# Nanobody substitutions against an Oceanobacillus luteolus phospholipase

The target is a phospholipase from Oceanobacillus luteolus, or possibly one domain of it: MNRAPINGRGWCIFPGYRWCGPGCNGPGYPTNAVDACCMRHDLCLQQGRDRCYCDYMFLECLRPYLDGPYPENRHARLMYHTIRLKTKFTCR

The starting nanobody, numbered sequentially along the chain rather than by an antibody scheme: QVQLQESGGGLVQAGDSLRLSCTTSGSTFSRLEMGWFRQAPGEEREFGASIFAGGNAFYADSVKGRFTISRDNAKNTVYLQMNSLKAEDTAVYYCAATYGFRIFEPSDYDYWGQGTQVTVSS

This is the structural model for those sequences.
Amino acid sequence: MNRAPINGRGWCIFPGYRWCGPGCNGPGYPTNAVDACCMRHDLCLQQGRDRCYCDYMFLECLRPYLDGPYPENRHARLMYHTIRLKTKFTCR
Amino acid sequence: QVQLQESGGGLVQAGDSLRLSCTTSGSTFSRLEMGWFRQAPGEEREFGASIFAGGNAFYADSVKGRFTISRDNAKNTVYLQMNSLKAEDTAVYYCAATYGFRIFEPSDYDYWGQGTQVTVSS
């Protein structure tokens, strides 16, 4: 369960996550704090909100999880830096 | 080493509102996951509401729409605003904290306050 796409339309980029990744959009409670940031981001986009706004909210949500030795910290750092780079070049 | 102190409990009438506060010390509060649990006499401690350090809040079905959890990192404080209180909300309310990544079960939390009594009379 924790390695493959949960909903069958895409796949989650981290084992056990429910909300992080293309087509990885639940359902259910997030499995952890970092997954909760992905959930908020997915729901922001689903509501038709501006992508840059949703991305900035996502970056802020991840900020508490960037420092630390645990896998969840590494997952947060990967997504944070990827999205931060994307927003730097595609958002004002 | 993380210490939690609840306040704001008391005796109120059904339909009233009450705001609980939980102040932390000895912690990096901005990284703490926080929760409120409650325990009625003879019952197990049950999930009420929780909030991740990233700001996401979650609620037990029995309190959703009536309770709001929030946090103020500048004051190292988490709040539970309880509206439309009912007799069945009578319990000792415990503040809990963890640096872990999960917030839905008592076993997810490492630090606990002593609790504050909330009594709702009809």
């Amino acid at each position: 369960m924790n390695r493959a796409p949960i909903n069958g339309r895409g796949w989650c980029i981290f084992p056990g996550y429910r909300w992080c990744g293309p087509g990885c959009n639940g359902p259910g409670y997030p499995t952890n704090a970092v997954d909760a940031c992905c959930m908020r981001h997915d729901l922001c986009l689903q509501q038709g909100r501006d992508r840059c706004y949703c991305d900035y909210m996502f970056l802020e949500c991840l900020r508490p999880y960037l420092d630390g030795p645990y896998p969840e910290n590494r997952h947060a750092r990967l997504m944070y830096h990827t999205i931060r780079l994307k927003t730097k070049f595609t958002c004002r | 080493q993380v210490q939690l102190q609840e306040s704001g409990g008391g005796l109120v009438q059904a339909g009233d509102s009450l705001r609980l506060s939980c102040t932390t010390s000895g912690s990096t509060f901005s990284r703490l996951e926080m929760g409120w649990f409650r325990q009625a006499p003879g019952e197990e401690r049950e999930f009420g509401a929780s909030i991740f350090a990233g700001g996401n809040a979650f609620y037990a079905d029995s309190v959703k729409g009536r309770f709001t959890i929030s946090r103020d990192n500048a004051k190292n404080t988490v709040y539970l605003q309880m509206n439309s209180l009912k007799a069945e909300d009578t319990a000792v309310y415990y503040c809990a904290a963890t640096y872990g990544f999960r917030i839905f079960e008592p076993s997810d939390y490492d630090y606990w306050g002593q609790g504050t009594q909330v009594t709702v009379s009809s």

All structures and binding effects here are model predictions, not experimental findings.

## CDR2 and position 101 of CDR3

The first mutant is G54L/F58T/F101L. In the starting nanobody, our baseline, Gly54 makes a backbone hydrogen bond to target Tyr65, and Phe58 rests on target Tyr29, Pro30 and Met39. Phe101 pairs backbone to backbone with target Ala33 and lies against Ala33, Tyr65, Tyr70 and Glu72. The predicted effect is strongly negative, with no reliable binding pose. Removing both rings and adding bulk at 54 could each contribute.

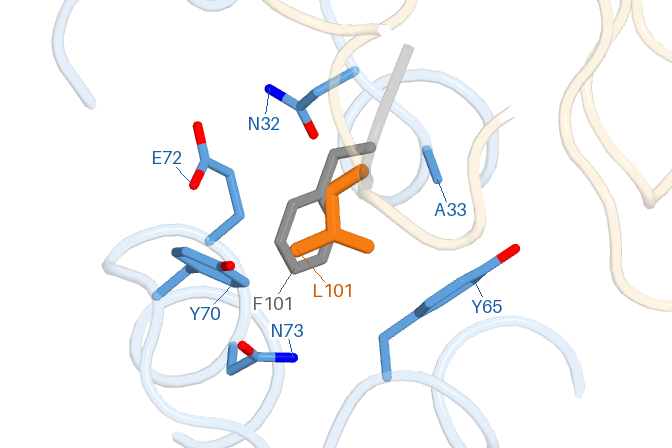
F101L near target Ala33, Tyr65, Tyr70 and Glu72, with the old side chain gray, the new one orange and target residues blue. Each close-up shows one of several predicted models, with close polar atoms joined by dashes; the text goes by what most predictions agree on, which may be fewer bonds.

N56L/F101M changes the same Phe101 along with Asn56, which touches target Ala36 and hydrogen bonds to its backbone and to Arg40. The pair is expected to hurt. Leu56 still contacts both residues but loses the hydrogen bonds, and Met101 keeps the backbone bond while its side chain leaves Ala33. Binder Glu33 and Ala53 also lose their packing on target Tyr65 and Pro64, respectively. A flexible methionine may support this region less well than a ring.

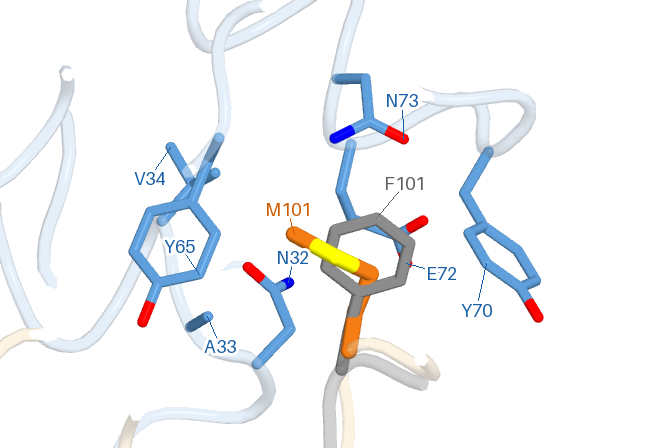
F101M beside target Ala33, Tyr65, Tyr70 and Glu72.

G55R/N56P/F101L alters those two positions plus Gly55, whose backbone hydrogen bonds to target Arg40. The predicted effect is negative. Arg55 only grazes Arg40, Pro56 sits against target Ala36, Arg40 and Cys61 without hydrogen bonds, and Leu101 keeps the phenylalanine's partners. Putting arginine beside arginine, or restricting the turn with proline, could explain the cost.

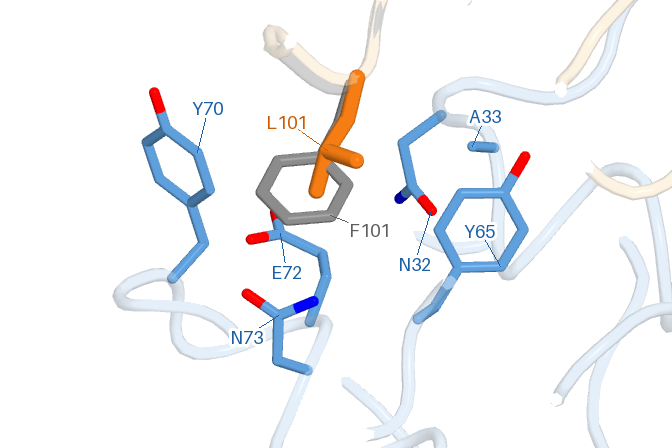
F101L with target Ala33, Tyr65, Tyr70 and Glu72 around it.

## CDR1 and CDR2 near target Pro64 and Tyr65

In S30F/G54S, the old residues are Ser30, which just brushes target Pro64, and Gly54, with its backbone bond to target Tyr65. This is expected to help, and it becomes the baseline. Phe30 makes no more contact than serine did. Ser54, however, nestles against target Cys61 and Tyr65, and its backbone bonds to both Arg40 and Tyr65. Filling a small gap at 54 is the likelier explanation, although neither substitution is tested alone.

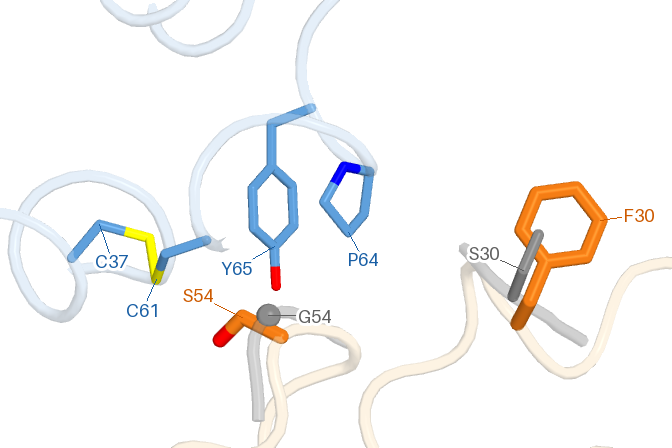
G54S and S30F near target Cys61, Pro64 and Tyr65.

## The aromatic contacts along target Tyr29 to Met39

S54Q/F58N/F101W replaces the new serine, Phe58 (now also touching target Ala36) and Phe101 in its site among target Tyr65, Tyr70 and Glu72. It is expected to hurt badly, and no dependable pose emerges. Glutamine and tryptophan may crowd their sites, while asparagine is a poor substitute for a ring lying on proline and methionine.

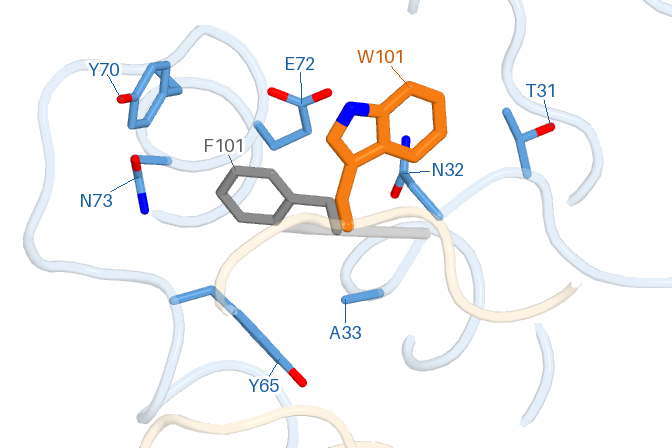
F101W laid onto the earlier design's pose, near target Ala33, Tyr65, Tyr70 and Glu72.

F52Q/F58Y changes Phe52, which covers target Asn32, Ala33 and Ala36, and Phe58, on target Tyr29, Pro30, Ala36 and Met39. The predicted effect is very negative, again without a credible pose. Both substitutions bring polar groups to a largely nonpolar surface, where they would presumably shed water without finding good partners.

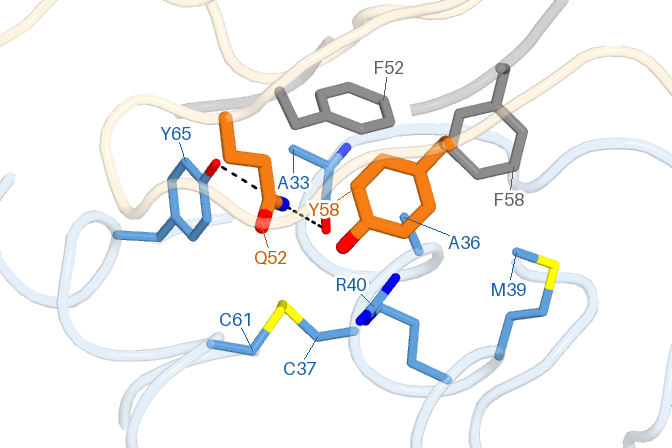
F52Q and F58Y near target Ala33, Ala36 and Met39.

R31H/F52M combines another replacement of Phe52 with one of Arg31, which here hydrogen bonds to the backbone of target Asp67. Expect it to hurt considerably. His31 instead touches target Pro64 and bonds to its backbone. Met52 keeps target Ala33 and Ala36 but loses Asn32, and binder Asn56 and Phe101 lose their packing on those alanines. The Phe52 ring may help seat its neighbors, though His31 could share the blame.

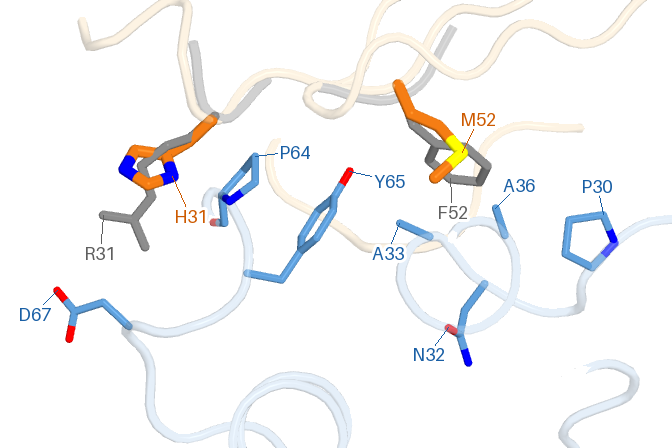
F52M and R31H near target Asn32, Ala33, Ala36, Pro64 and Asp67.

## Around target Arg40, Cys61 and Tyr65

N56L/A57T/I103V revisits Asn56 and its hydrogen bonds to target Ala36 and Arg40, while Ala57 and Ile103 have no consistent target contact. The predicted effect is positive, so all three carry forward into the baseline. Leu56 spans target Ala36, Arg40 and Cys61, and Thr57 and Val103 stay off the interface. Binder Ala53 loses its backbone bond to target Tyr65, and Phe58 leaves target Tyr29.

Leucine plausibly suits the nonpolar surface formed by alanine, cysteine and the arginine's carbon chain. It also appeared in the unfavorable N56L/F101M, so either methionine caused that loss or leucine depends on its surroundings.

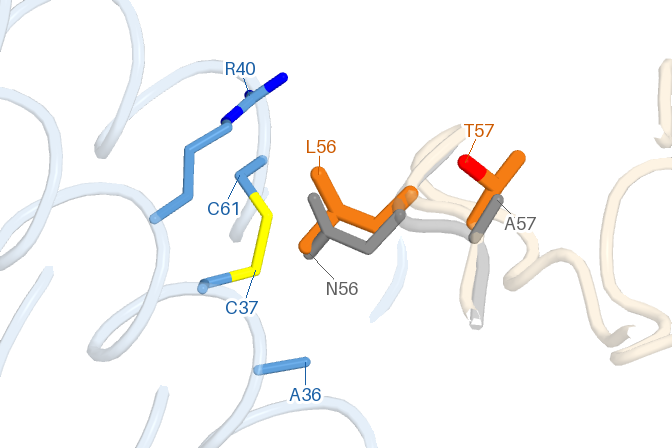
N56L and A57T near target Ala36, Cys37, Arg40 and Cys61.

S54K/L56F/Y59W enlarges Ser54, against target Cys61 and Tyr65, the new Leu56, and Tyr59, whose backbone bonds to target Tyr29. The mutant is expected to hurt severely and has no trustworthy pose. Crowding in CDR2 is a reasonable guess, and lysine would also bring positive charge near target Arg40.

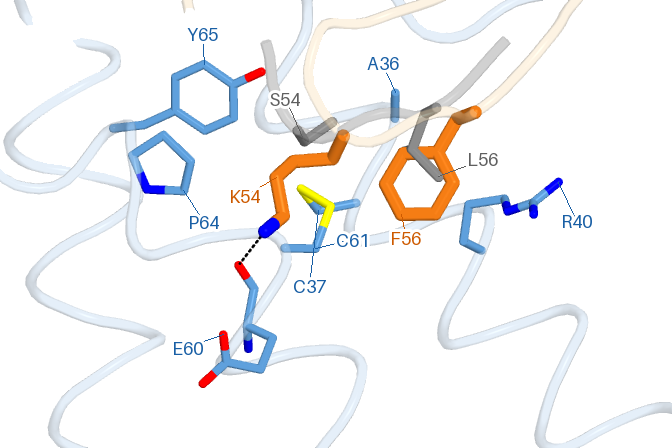
L56F and S54K near target Ala36, Arg40, Cys61 and Tyr65.

For A53F/F101M, Ala53 starts out only skimming target Pro64 and Tyr65, while Phe101 contacts target Tyr65, Tyr70 and Glu72 and bonds to the Ala33 backbone. The predicted effect is negative. Met101 retains those partners, and both Phe53 and binder Arg31 engage target Pro64, but Ser54 comes away from target Cys61. The bulky Phe53 may displace the turn, and methionine may again be a poorer fit than the ring.

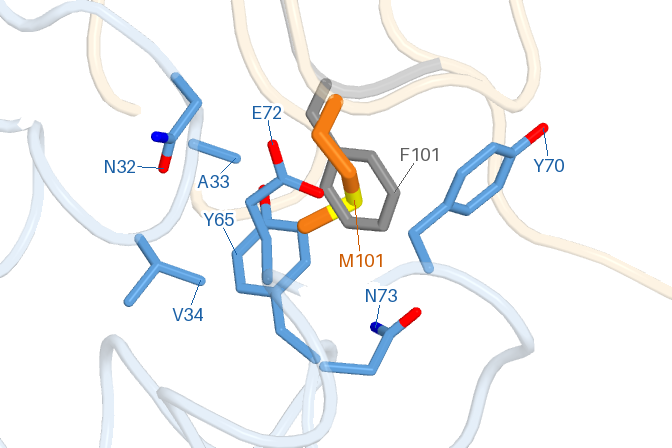
F101M among target Ala33, Tyr65, Tyr70 and Glu72.

## Contacts with target Tyr65 and the Tyr29 loop

E33R/F58Y/Y59S involves binder Glu33, which lies against target Tyr65 and hydrogen bonds to it. Phe58 covers target Pro30, Ala36 and Met39, and Tyr59 makes the backbone bond to target Tyr29. A large negative effect is predicted, with no settled pose. Arginine reverses the charge at 33 and cannot accept a hydrogen bond as glutamate does, but F58Y is also a repeat suspect.

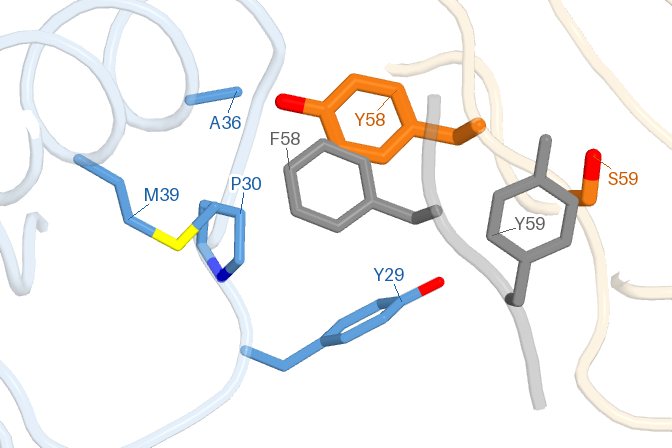
F58Y and Y59S near target Tyr29, Pro30, Ala36 and Met39.

E33I/F104E changes that same glutamate and Phe104, which lies on target Tyr29 and Pro30. This is expected to hurt a great deal, and the model cannot place the binder with confidence. Each site arguably receives the chemistry that suits the other: a hydrocarbon where a hydrogen bond was, and a charge against two rings.

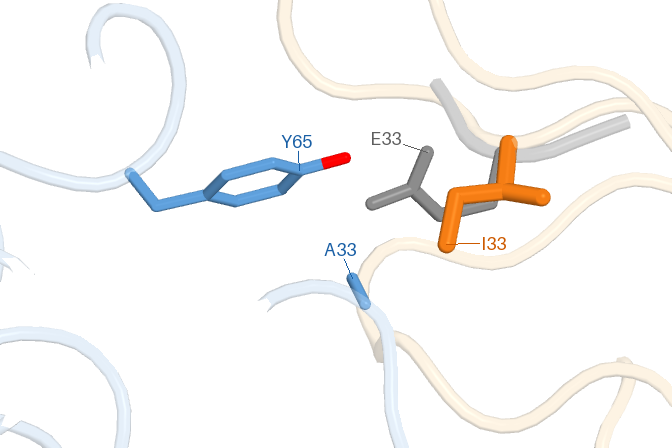
E33I laid onto the earlier design's pose, beside target Ala33 and Tyr65.

S54N/R102Y/F104E alters Ser54 at target Cys61 and Tyr65, Phe104 at target Tyr29 and Pro30, and Arg102, which hydrogen bonds to the backbone of target Thr31. The predicted effect is sharply negative, with no convincing pose. F104E is shared with the previous mutant, but losing the arginine's reach or enlarging residue 54 could matter too.

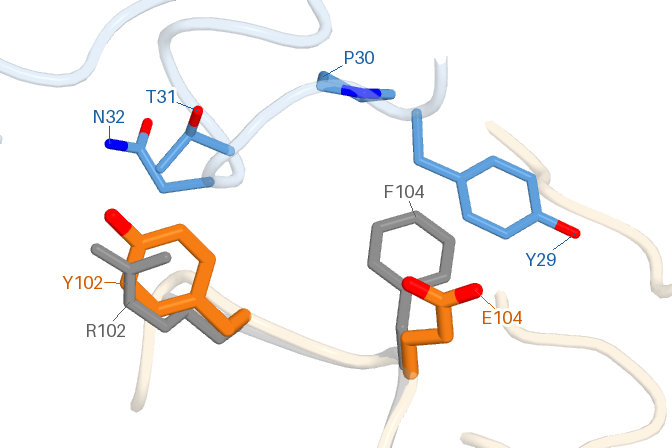
R102Y and F104E laid onto the earlier design's pose, near target Tyr29, Pro30, Thr31 and Asn32.

## The CDR2 turn and the site beside target Tyr70

F52Y/S54A adds a hydroxyl to Phe52, over target Asn32, Ala33 and Ala36, and removes one from Ser54, next to target Cys61 and Tyr65. It is expected to hurt substantially. Tyr52 keeps the same partners, and Ala54 keeps Cys61 but loses Tyr65. That small difference hardly explains so large a drop, although an unsatisfied tyrosine hydroxyl might.

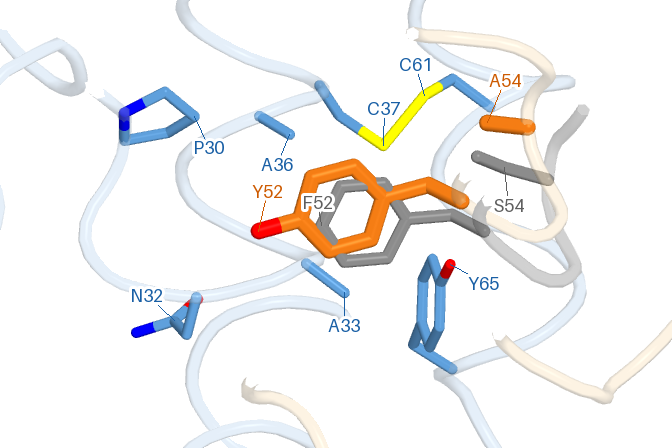
F52Y and S54A near target Asn32, Ala33, Ala36, Cys61 and Tyr65.

S54G/L56N/F101G restores the starting residues at two positions touching target Cys61 and removes the ring that meets target Tyr65, Tyr70 and Glu72. The predicted effect is heavily negative, and the pose becomes unreliable. Since Gly54 and Asn56 supported a pose in the starting design, the emptied site at 101 is the leading suspect.

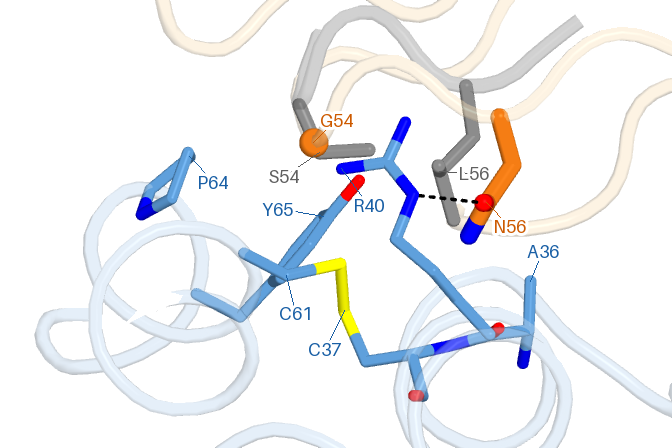
L56N and S54G near target Ala36, Arg40, Cys61 and Tyr65.

A53L/S54G/F101V changes Ala53, lightly touching target Pro64 and Tyr65, together with the same Ser54 and Phe101. This one is expected to hurt markedly. Leu53 contacts Pro64 and Tyr65 and makes a backbone bond to the latter, Gly54 bonds to target Arg40, and binder Arg102 gains a salt bridge to target Glu72. Val101 keeps its backbone bond and touches Glu72 but reaches neither tyrosine. The new contacts seemingly cannot make up for the packing lost at 101 and 54.

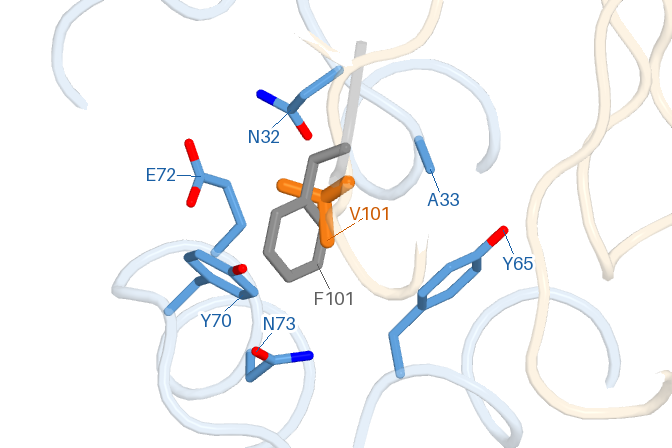
F101V near target Ala33, Tyr65, Tyr70 and Glu72.

L56I/Y59F/F101H modifies Leu56 on target Ala36, Arg40 and Cys61, Tyr59 with its backbone bond to target Tyr29, and Phe101 beside the target's Tyr65 and Tyr70. The predicted effect is about neutral, and the baseline stays. Ile56 loses Cys61, Phe58 loses Ala36, and Phe59 keeps the backbone bond. His101 retains the old partners, touches target Ala33 and hydrogen bonds to target Asn73. Binder Arg31 gains a salt bridge to target Asp67, and Ala53 re-engages target Tyr65. A flat ring of similar size appears acceptable at 101, though gains and losses may be cancelling.

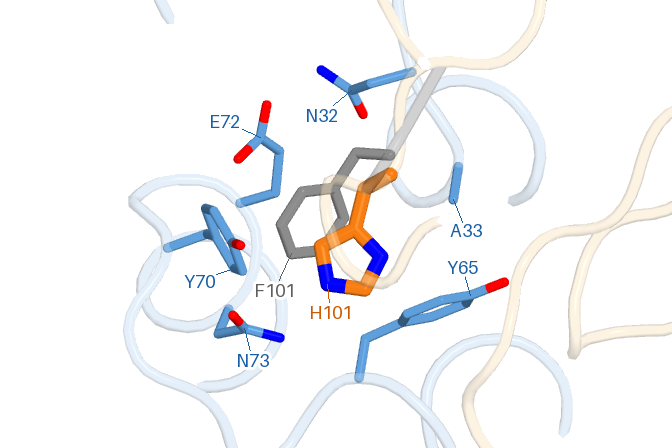
F101H beside target Tyr65, Tyr70, Glu72 and Asn73.

## The outer face of CDR3

Y99R/E105R/D110Q replaces three residues that have no persistent contact with the target. It is expected to help and becomes the baseline. The new residues make no lasting contact either, so the interface does not explain the gain. The added positive charge or a change in loop shape might be responsible.

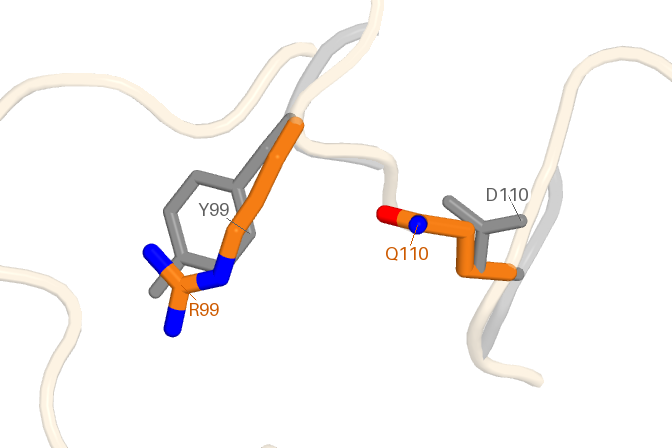
Y99R and D110Q, with no target residue close enough to be drawn.

## CDR1 and CDR2 between target Pro30 and Tyr65

E33D/S54G/F58Y changes binder Glu33, bonded to target Tyr65, Ser54, against target Cys61, and Phe58, on target Pro30, Ala36 and Met39. The predicted effect is strongly negative, with no reliable pose. Aspartate keeps the charge but may be too short to reach Tyr65. Every mutant containing Tyr58 loses its pose, though that substitution never appears alone.

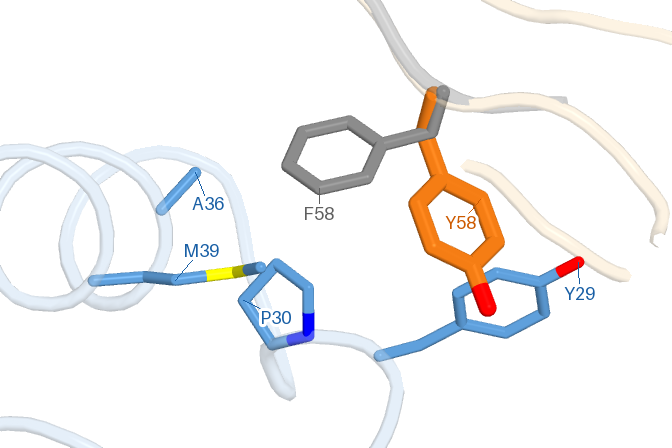
F58Y laid onto the earlier design's pose, near target Tyr29, Pro30, Ala36 and Met39.

## What this target wants from a binder

The best design overall carries S30F/G54S/N56L/A57T/Y99R/I103V/E105R/D110Q. It is predicted to bind far better than the start, with a confidently modelled interface.

Its sequence is: QVQLQESGGGLVQAGDSLRLSCTTSGSTFFRLEMGWFRQAPGEEREFGASIFASGLTFYADSVKGRFTISRDNAKNTVYLQMNSLKAEDTAVYYCAATRGFRVFRPSDYQYWGQGTQVTVSS

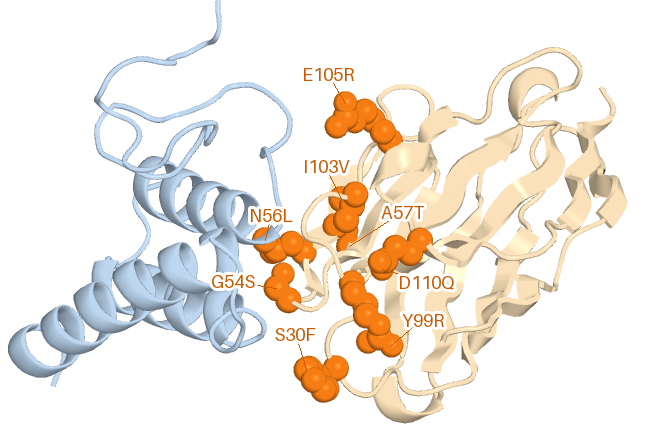
The whole final complex, with the target pale blue, the binder pale orange and side chains that differ from the start as orange spheres.

Because substitutions came in groups, the preferences at single positions are inferences. The predictions favor phenylalanine at binder position 52, over target Asn32, Ala33 and Ala36; at 58, over target Pro30, Ala36 and Met39; and at 104, over target Tyr29 and Pro30. Position 101 favors a medium-sized flat ring against target Tyr65, Tyr70 and Glu72, with histidine a possible alternative to phenylalanine.

In CDR2, they favor small residues at 53 to 55, with Ser54 against target Cys61, and an aliphatic residue such as leucine at 56. The polar contacts to preserve are binder Glu33 to target Tyr65, Arg102 to the target Thr31 backbone, and the backbone bonds from binder 53, 59 and 101 to target Tyr65, Tyr29 and Ala33, respectively. A more positive outer face on CDR3 is also favored, for reasons that remain unclear.

The predictions argue against polar groups at 52, 58 and 104, even a tyrosine hydroxyl at the first two. They also disfavor bulk in the CDR2 turn, replacing Glu33, and non-aromatic or oversized residues at 101. Extra contacts at the edge are not expected to compensate for disturbing this core.